# A helical minibinder against the glycine cleavage system H protein

The target is a bacterial glycine cleavage system H protein, the small lipoyl-bearing carrier that shuttles intermediates between the enzymes that break down glycine.

Target sequence: MNFPSDLHYTASHEWARVEPDGLITIGITSLAQDSLGELVYVELPALGRQFQPGESAAVVESTKAASDVYCPVAGEVTAVNESLSQNPQTVNESPYEQGWLYRVKPSEEAAKAVAALLNAEAYKAQAESNPS

The starting binder has 86 residues: SRRERRRAIEFFREVLRELVRVYGGRPDGKRIRRRVFEELREYFEAIERMPDRAFEEFRREVLRLLREGKLDELVRLIRQARRRLQ

Predicted complex (target, then binder):
Amino acid sequence: MNFPSDLHYTASHEWARVEPDGLITIGITSLAQDSLGELVYVELPALGRQFQPGESAAVVESTKAASDVYCPVAGEVTAVNESLSQNPQTVNESPYEQGWLYRVKPSEEAAKAVAALLNAEAYKAQAESNPS
Amino acid sequence: SRRERRRAIEFFREVLRELVRVYGGRPDGKRIRRRVFEELREYFEAIERMPDRAFEEFRREVLRLLREGKLDELVRLIRQARRRLQ
């Protein structure tokens, strides 16, 4: 499994990328999409919606399961990947690039909180140490 | 087969889009979608393995019952998917 070193991760299998403009792009990891199998539907948050850390911001549904996608930091939704309404499989094919889910504008405190998320090595160790 | 699996996945996507179109504005729309989709998942392997003619008949009936709001009949049809393997 590939876990890009420039991303931050959660224990619930979300990744966060801090963009050059300070926005945060959020998606699910290669491990999460592999475990879910082929996606059939993605429910994305409404633009302008405010989230606290740990709230369900999106839902991904596969032929095997549905899973909540939690927002890793507090923020307001500024963009969603609208292509996923027609092509949810993009999350499977390109989880870290074309398969991004949504972007938030973090609060000043939340921007600092991103550094407390797991780095790639910590996420990999956690994800690989115990399959259950 | 890969073709049959792809056909089944495309069908699930079609049903999900139709559920959103027909029921997305209702207060109980998400609950209806979840109920129907949980049944579809339970029978995914049976739907995947249907002969072509049985699959097309099943697909047409699922979409018809969905559009007509006959959700109990729709769930009952899905639960009988294994009978169409013969």

The site centres on the target's strand residues V40, Y41, E43 and E61. Beside them lie loop residues E38 and L39, a turn from S62 to A66, and a short helix bearing Q86, P88 and Q89. The binder meets this mixture of acidic and nonpolar groups with its first two helices.

All structures here are predicted, and every outcome is a computed judgement of the interface, with nothing measured. Each mutant is compared with the baseline, meaning the best design up to that point.

## R5->N + L16->M + V20->W

These mutations all fall in binder helix 1, where R5 forms a salt bridge with the target's E38, and L16 and V20 rest against its Y41.

The mutant scores about level with the baseline and is set aside. M16 and W20 still meet Y41, but N5 has no lasting partner, and binder R41 loses its contacts with target E61 and A65. The surface around Y41 seems to accept other nonpolar shapes, although gains and losses could be cancelling.

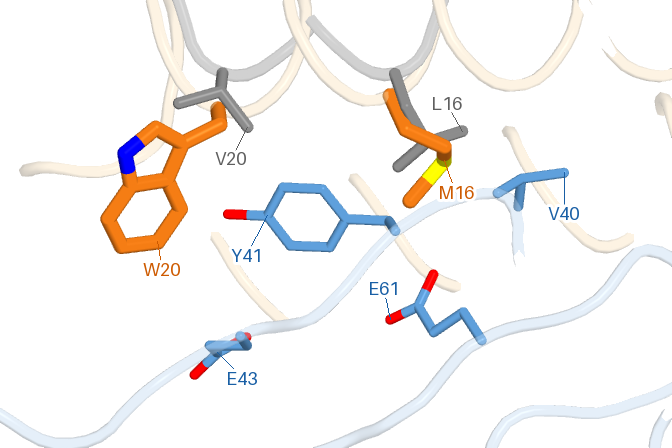
L16->M and V20->W near target V40, Y41, E43 and E61, with old side chains gray, new ones orange and target residues blue. Only one of the repeated predictions is pictured each time, with dashes for its possible hydrogen bonds; a bond that most other predictions lack is treated as absent in the text.

## F37->L

F37, in binder helix 2, lays its ring against the target's V40, E61 and S62.

With leucine the design scores above the baseline, and the mutation is kept. L37 touches only E61, while binder R17 picks up a contact with target Q86. A smaller hydrophobic side chain may let the helices settle more comfortably, even though it covers less of the target itself.

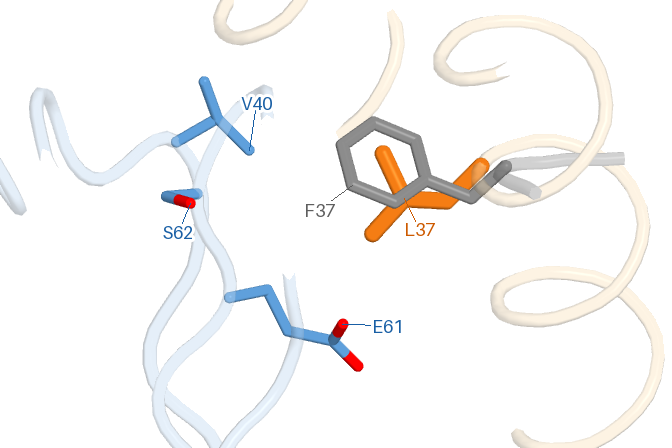
F37->L beside target V40, E61 and S62.

## I9->R

Binder I9 sits in helix 1 and leans on the target's E38. Arginine offers that glutamate an opposite charge.

The result is far below the baseline, and the prediction no longer places the binder reliably. A nearby acid evidently does not guarantee a useful salt bridge. The position may be too confined for a long, charged side chain.

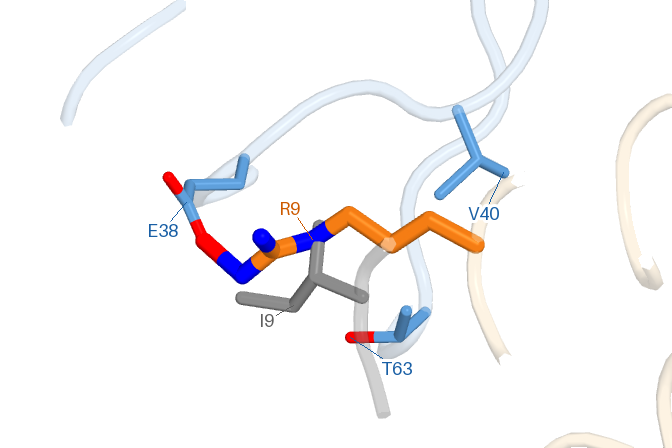
I9->R with target E38, V40 and T63.

## I9->V

The same isoleucine against target E38 now loses one methylene group while keeping its branched shape.

This mutant scores above the baseline and replaces it. V9 still touches E38, whose salt bridge passes from binder R13 to binder R5. Together with the arginine result, this suggests that a compact nonpolar residue helps helix 1 seat itself, leaving charge pairing to its neighbours.

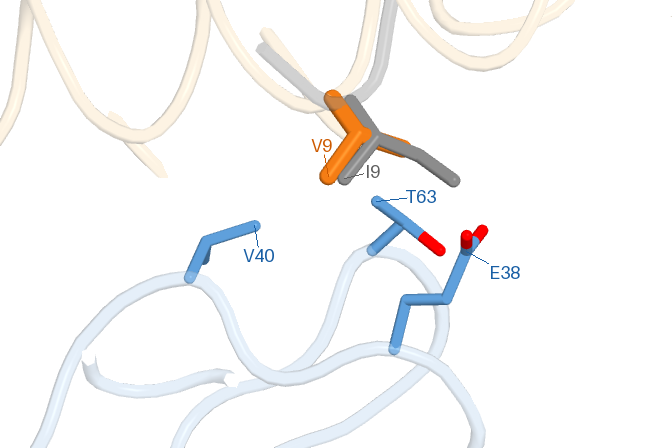
I9->V with target E38, V40 and T63.

## L37->K

Binder L37 lies against the target's E61, and lysine would put a positive charge close to that acid.

The score falls far below the baseline, with no dependable arrangement of the two chains. Both phenylalanine and leucine support a complex here, so the position probably needs nonpolar packing. Enclosing a lysine would cost more in lost hydration than an imperfect ion pair could repay.

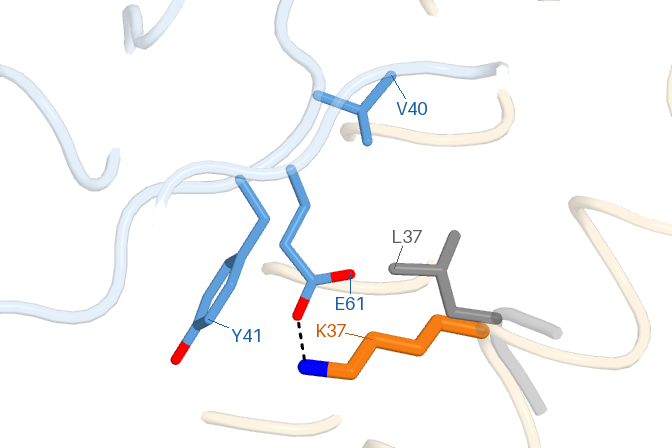
L37->K among target V40, Y41 and E61.

## V9->Y + R34->P + R41->W

Binder V9 contacts target E38, while R34 in helix 2 only grazes E43 and V59. Further along that helix, R41 pairs with target E61, hydrogen-bonds to the backbone of S62 and A65, and lies along T63, K64 and A65.

Together the mutations score far below the baseline, and the docking becomes uncertain. Proline could disrupt helix 2, tyrosine could crowd position 9, and tryptophan could be too bulky for the turn. This mutant cannot tell those causes apart.

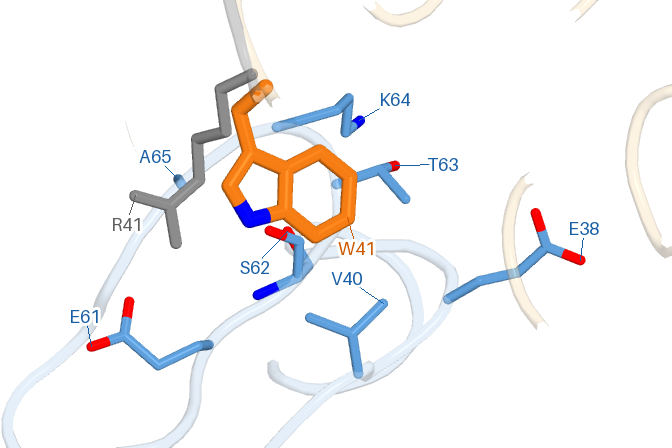
R41->W, with the mutant laid onto the earlier design's pose, near target E38, V40, E61 and S62 to A65.

## R41->I

Binder R41 now changes alone. Isoleucine can reproduce neither its salt bridge with target E61 nor its hydrogen bonds to the turn's backbone.

The mutant scores above the baseline and is carried forward. I41 keeps the packing against target T63, K64 and A65. Binder R34 gains a contact with A66, while R17 leaves Q86. The useful part of the arginine was probably its hydrocarbon stem, and isoleucine supplies similar cover with less flexibility and no charge to desolvate.

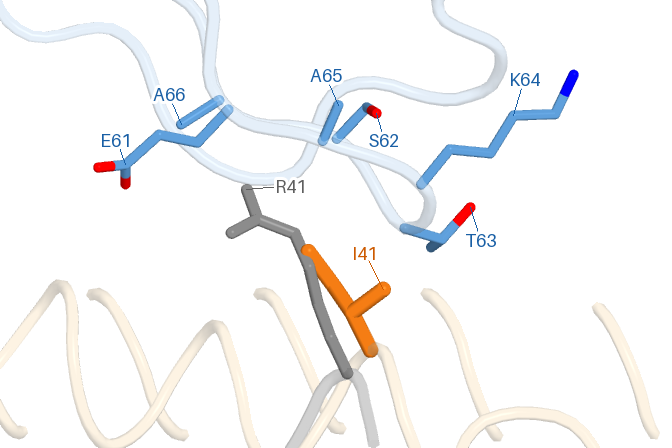
R41->I against the target segment from E61 to A66.

## R13->I

From helix 1, binder R13 donates a hydrogen bond to the backbone of target L39 and stretches across V40, P88 and Q89.

Here isoleucine scores far below the baseline, leaving no trustworthy model of the complex. It can neither donate that bond nor reach as far. The same exchange that helps at position 41 thus hurts here, presumably because this arginine's length and polar tip anchor the helix.

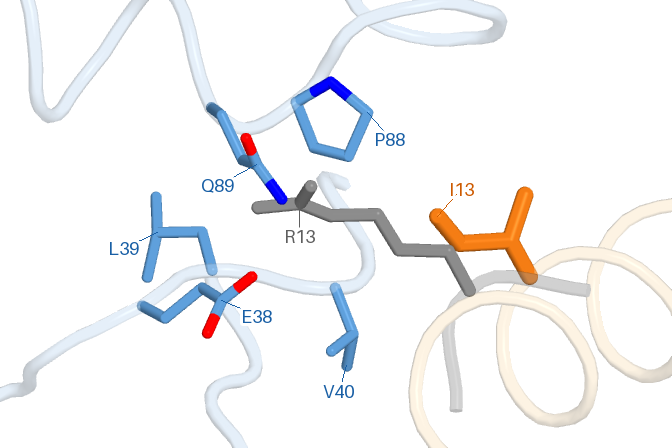
R13->I near target E38, L39, V40, P88 and Q89.

## L37->Q

Binder L37, packed against target E61, becomes a polar but uncharged residue of similar size.

Glutamine scores far below the baseline. Q37 still contacts E61, although binder R34 loses its hold on target A66. That small shift hardly explains so large a drop. Since lysine also fares poorly, the likelier cause is a polar group in a place that favors hydrocarbon.

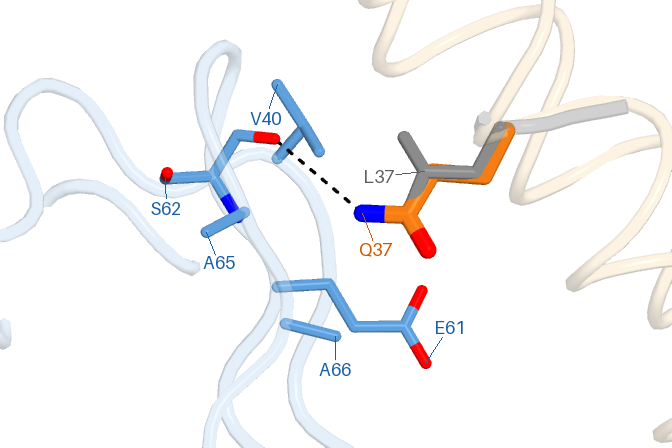
L37->Q with target V40, E61, S62, A65 and A66.

## L77->V

L77 belongs to binder helix 4 and has no persistent contact with the target.

The score is essentially unchanged, so leucine stays. V77 is equally remote from the interface, and the binder's fold appears to tolerate the smaller side chain.

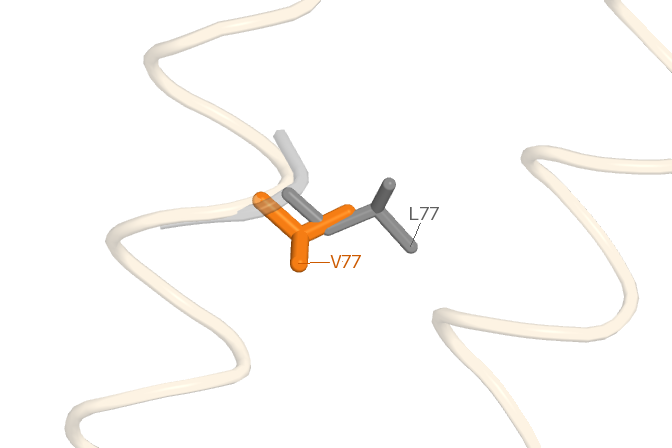
L77->V, with no target residue near enough to be drawn.

## R6->M + K30->R + F44->Y

Binder R6, in helix 1, has no regular partner on the target. In helix 2, K30 lies against target E43 and forms a salt bridge with it, while F44 rests on T63.

This combination scores above the baseline, and all three mutations are retained. M6 just brushes E38, R30 preserves the bridge to E43, and Y44 stays on T63. Arginine may pair more readily with the carboxylate, or the other changes may refine the edges of the interface. The contacts change little, and no single mutation can be credited.

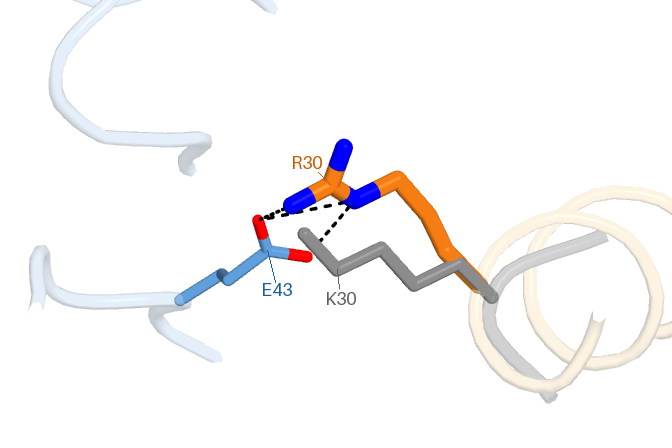
K30->R opposite target E43.

## F12->T

The ring of binder F12, in helix 1, spans the target's V40 and T63.

Threonine puts the design far below the baseline. T12 reaches V40 but not T63. Helix 2 also loses ground, as binder R34 leaves target A66 and I41 leaves K64 and A65. The ring therefore seems to fill a space that helps both helices sit against the target.

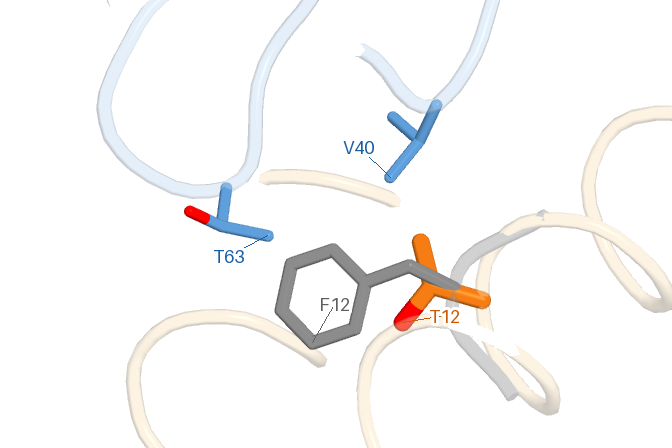
F12->T beside target V40 and T63.

## R34->H

In the current baseline, binder R34 forms a salt bridge with target E61 and touches A66.

Histidine scores on a par with arginine and is not adopted. H34 hydrogen-bonds to E61 and gives up the A66 contact. A polar partner for the glutamate may be enough here, perhaps because neighbouring binder R33 already supplies a positive charge.

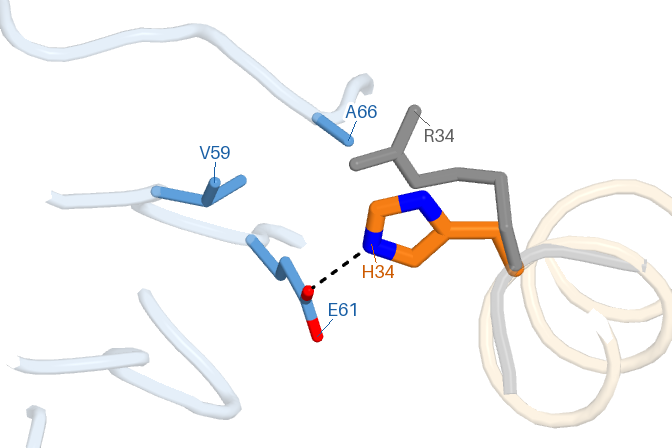
R34->H near target V59, E61 and A66.

## R13->V + L16->Y + V20->L

Along binder helix 1, R13 bonds to the backbone of target L39 and covers V40, P88 and Q89. L16 contacts V40 and Y41, and V20 contacts Y41.

The mutant lands far below the baseline, and its position on the target is unresolved. Losing R13 is a plausible cause, since isoleucine alone at that position has a similar effect. Contributions from Y16 and L20 cannot be excluded.

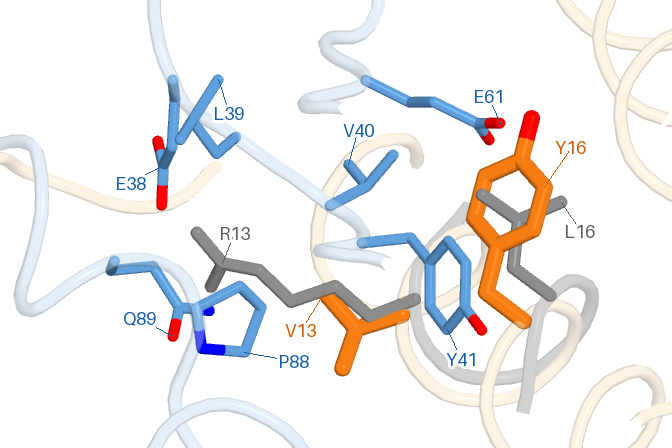
R13->V and L16->Y with target E38 to Y41, E61, P88 and Q89.

## R33->Q

Binder R33, in helix 2, lies against target Y41 and E61 and forms salt bridges with both E43 and E61. Glutamine keeps the ability to hydrogen-bond but is shorter and neutral.

The design scores far below the baseline, and no convincing complex emerges. Polarity alone appears insufficient between these acids, where arginine can reach both and offset their charge.

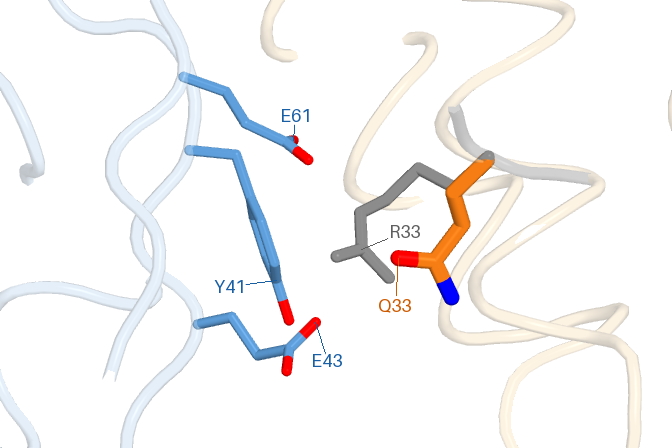
R33->Q, with the mutant laid onto the earlier design's pose, near target Y41, E43 and E61.

## R33->F

The same binder arginine, linking target E43 and E61 beside Y41, is exchanged for an aromatic ring.

Phenylalanine scores far below the baseline, and the binding geometry cannot be predicted with confidence. A ring might stack on Y41, but it offers the carboxylates no partner. Both substitutions point to a need for reach and positive charge at this position.

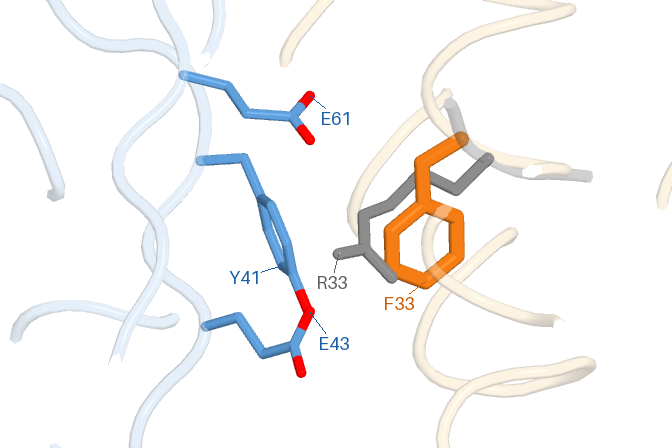
R33->F near target Y41, E43 and E61.

## The resulting design

The best design carries R6->M + I9->V + K30->R + F37->L + R41->I + F44->Y. It scores far above the starting binder, and its interface is predicted with confidence.

Final sequence: SRRERMRAVEFFREVLRELVRVYGGRPDGRRIRRRVLEELIEYYEAIERMPDRAFEEFRREVLRLLREGKLDELVRLIRQARRRLQ

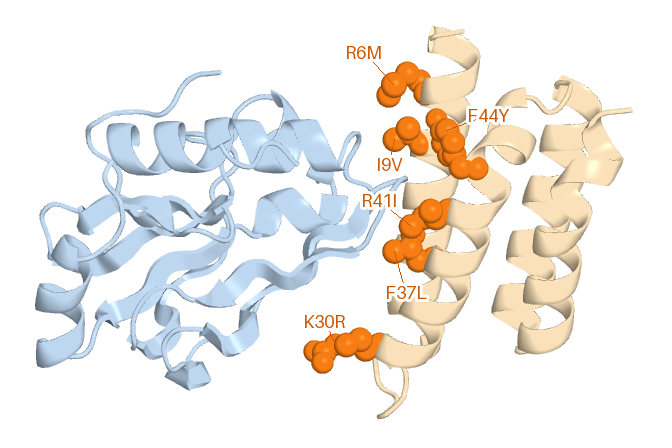
The whole final complex, with the target pale blue, the binder pale orange and side chains that differ from the start as orange spheres.

## What the target asks of a binder

The predictions favor arginine at two binder positions: R13, which reaches the backbone of target L39, and R33, which joins target E43 and E61 beside Y41. Around them they favor well-fitted nonpolar residues. These are a compact valine at position 9 against E38, a phenylalanine at 12 over V40 and T63, a leucine at 37 against E61, and an isoleucine at 41 along the T63 to A65 turn.

The remaining contacts look more adaptable. The modelled interface has nonpolar binder residues at 16 and 20 on target Y41, an aromatic at 44 on T63, and positive charges at 5 and 30 facing E38 and E43. Position 34 accepts arginine or histidine as a partner for E61.

The predictions disfavor replacing R13 or R33, shrinking F12, or making position 37 polar. They also warn against adding a positive charge simply because a glutamate is close, since at positions 9 and 37 a hydrocarbon side chain is the better predicted neighbour for the acid.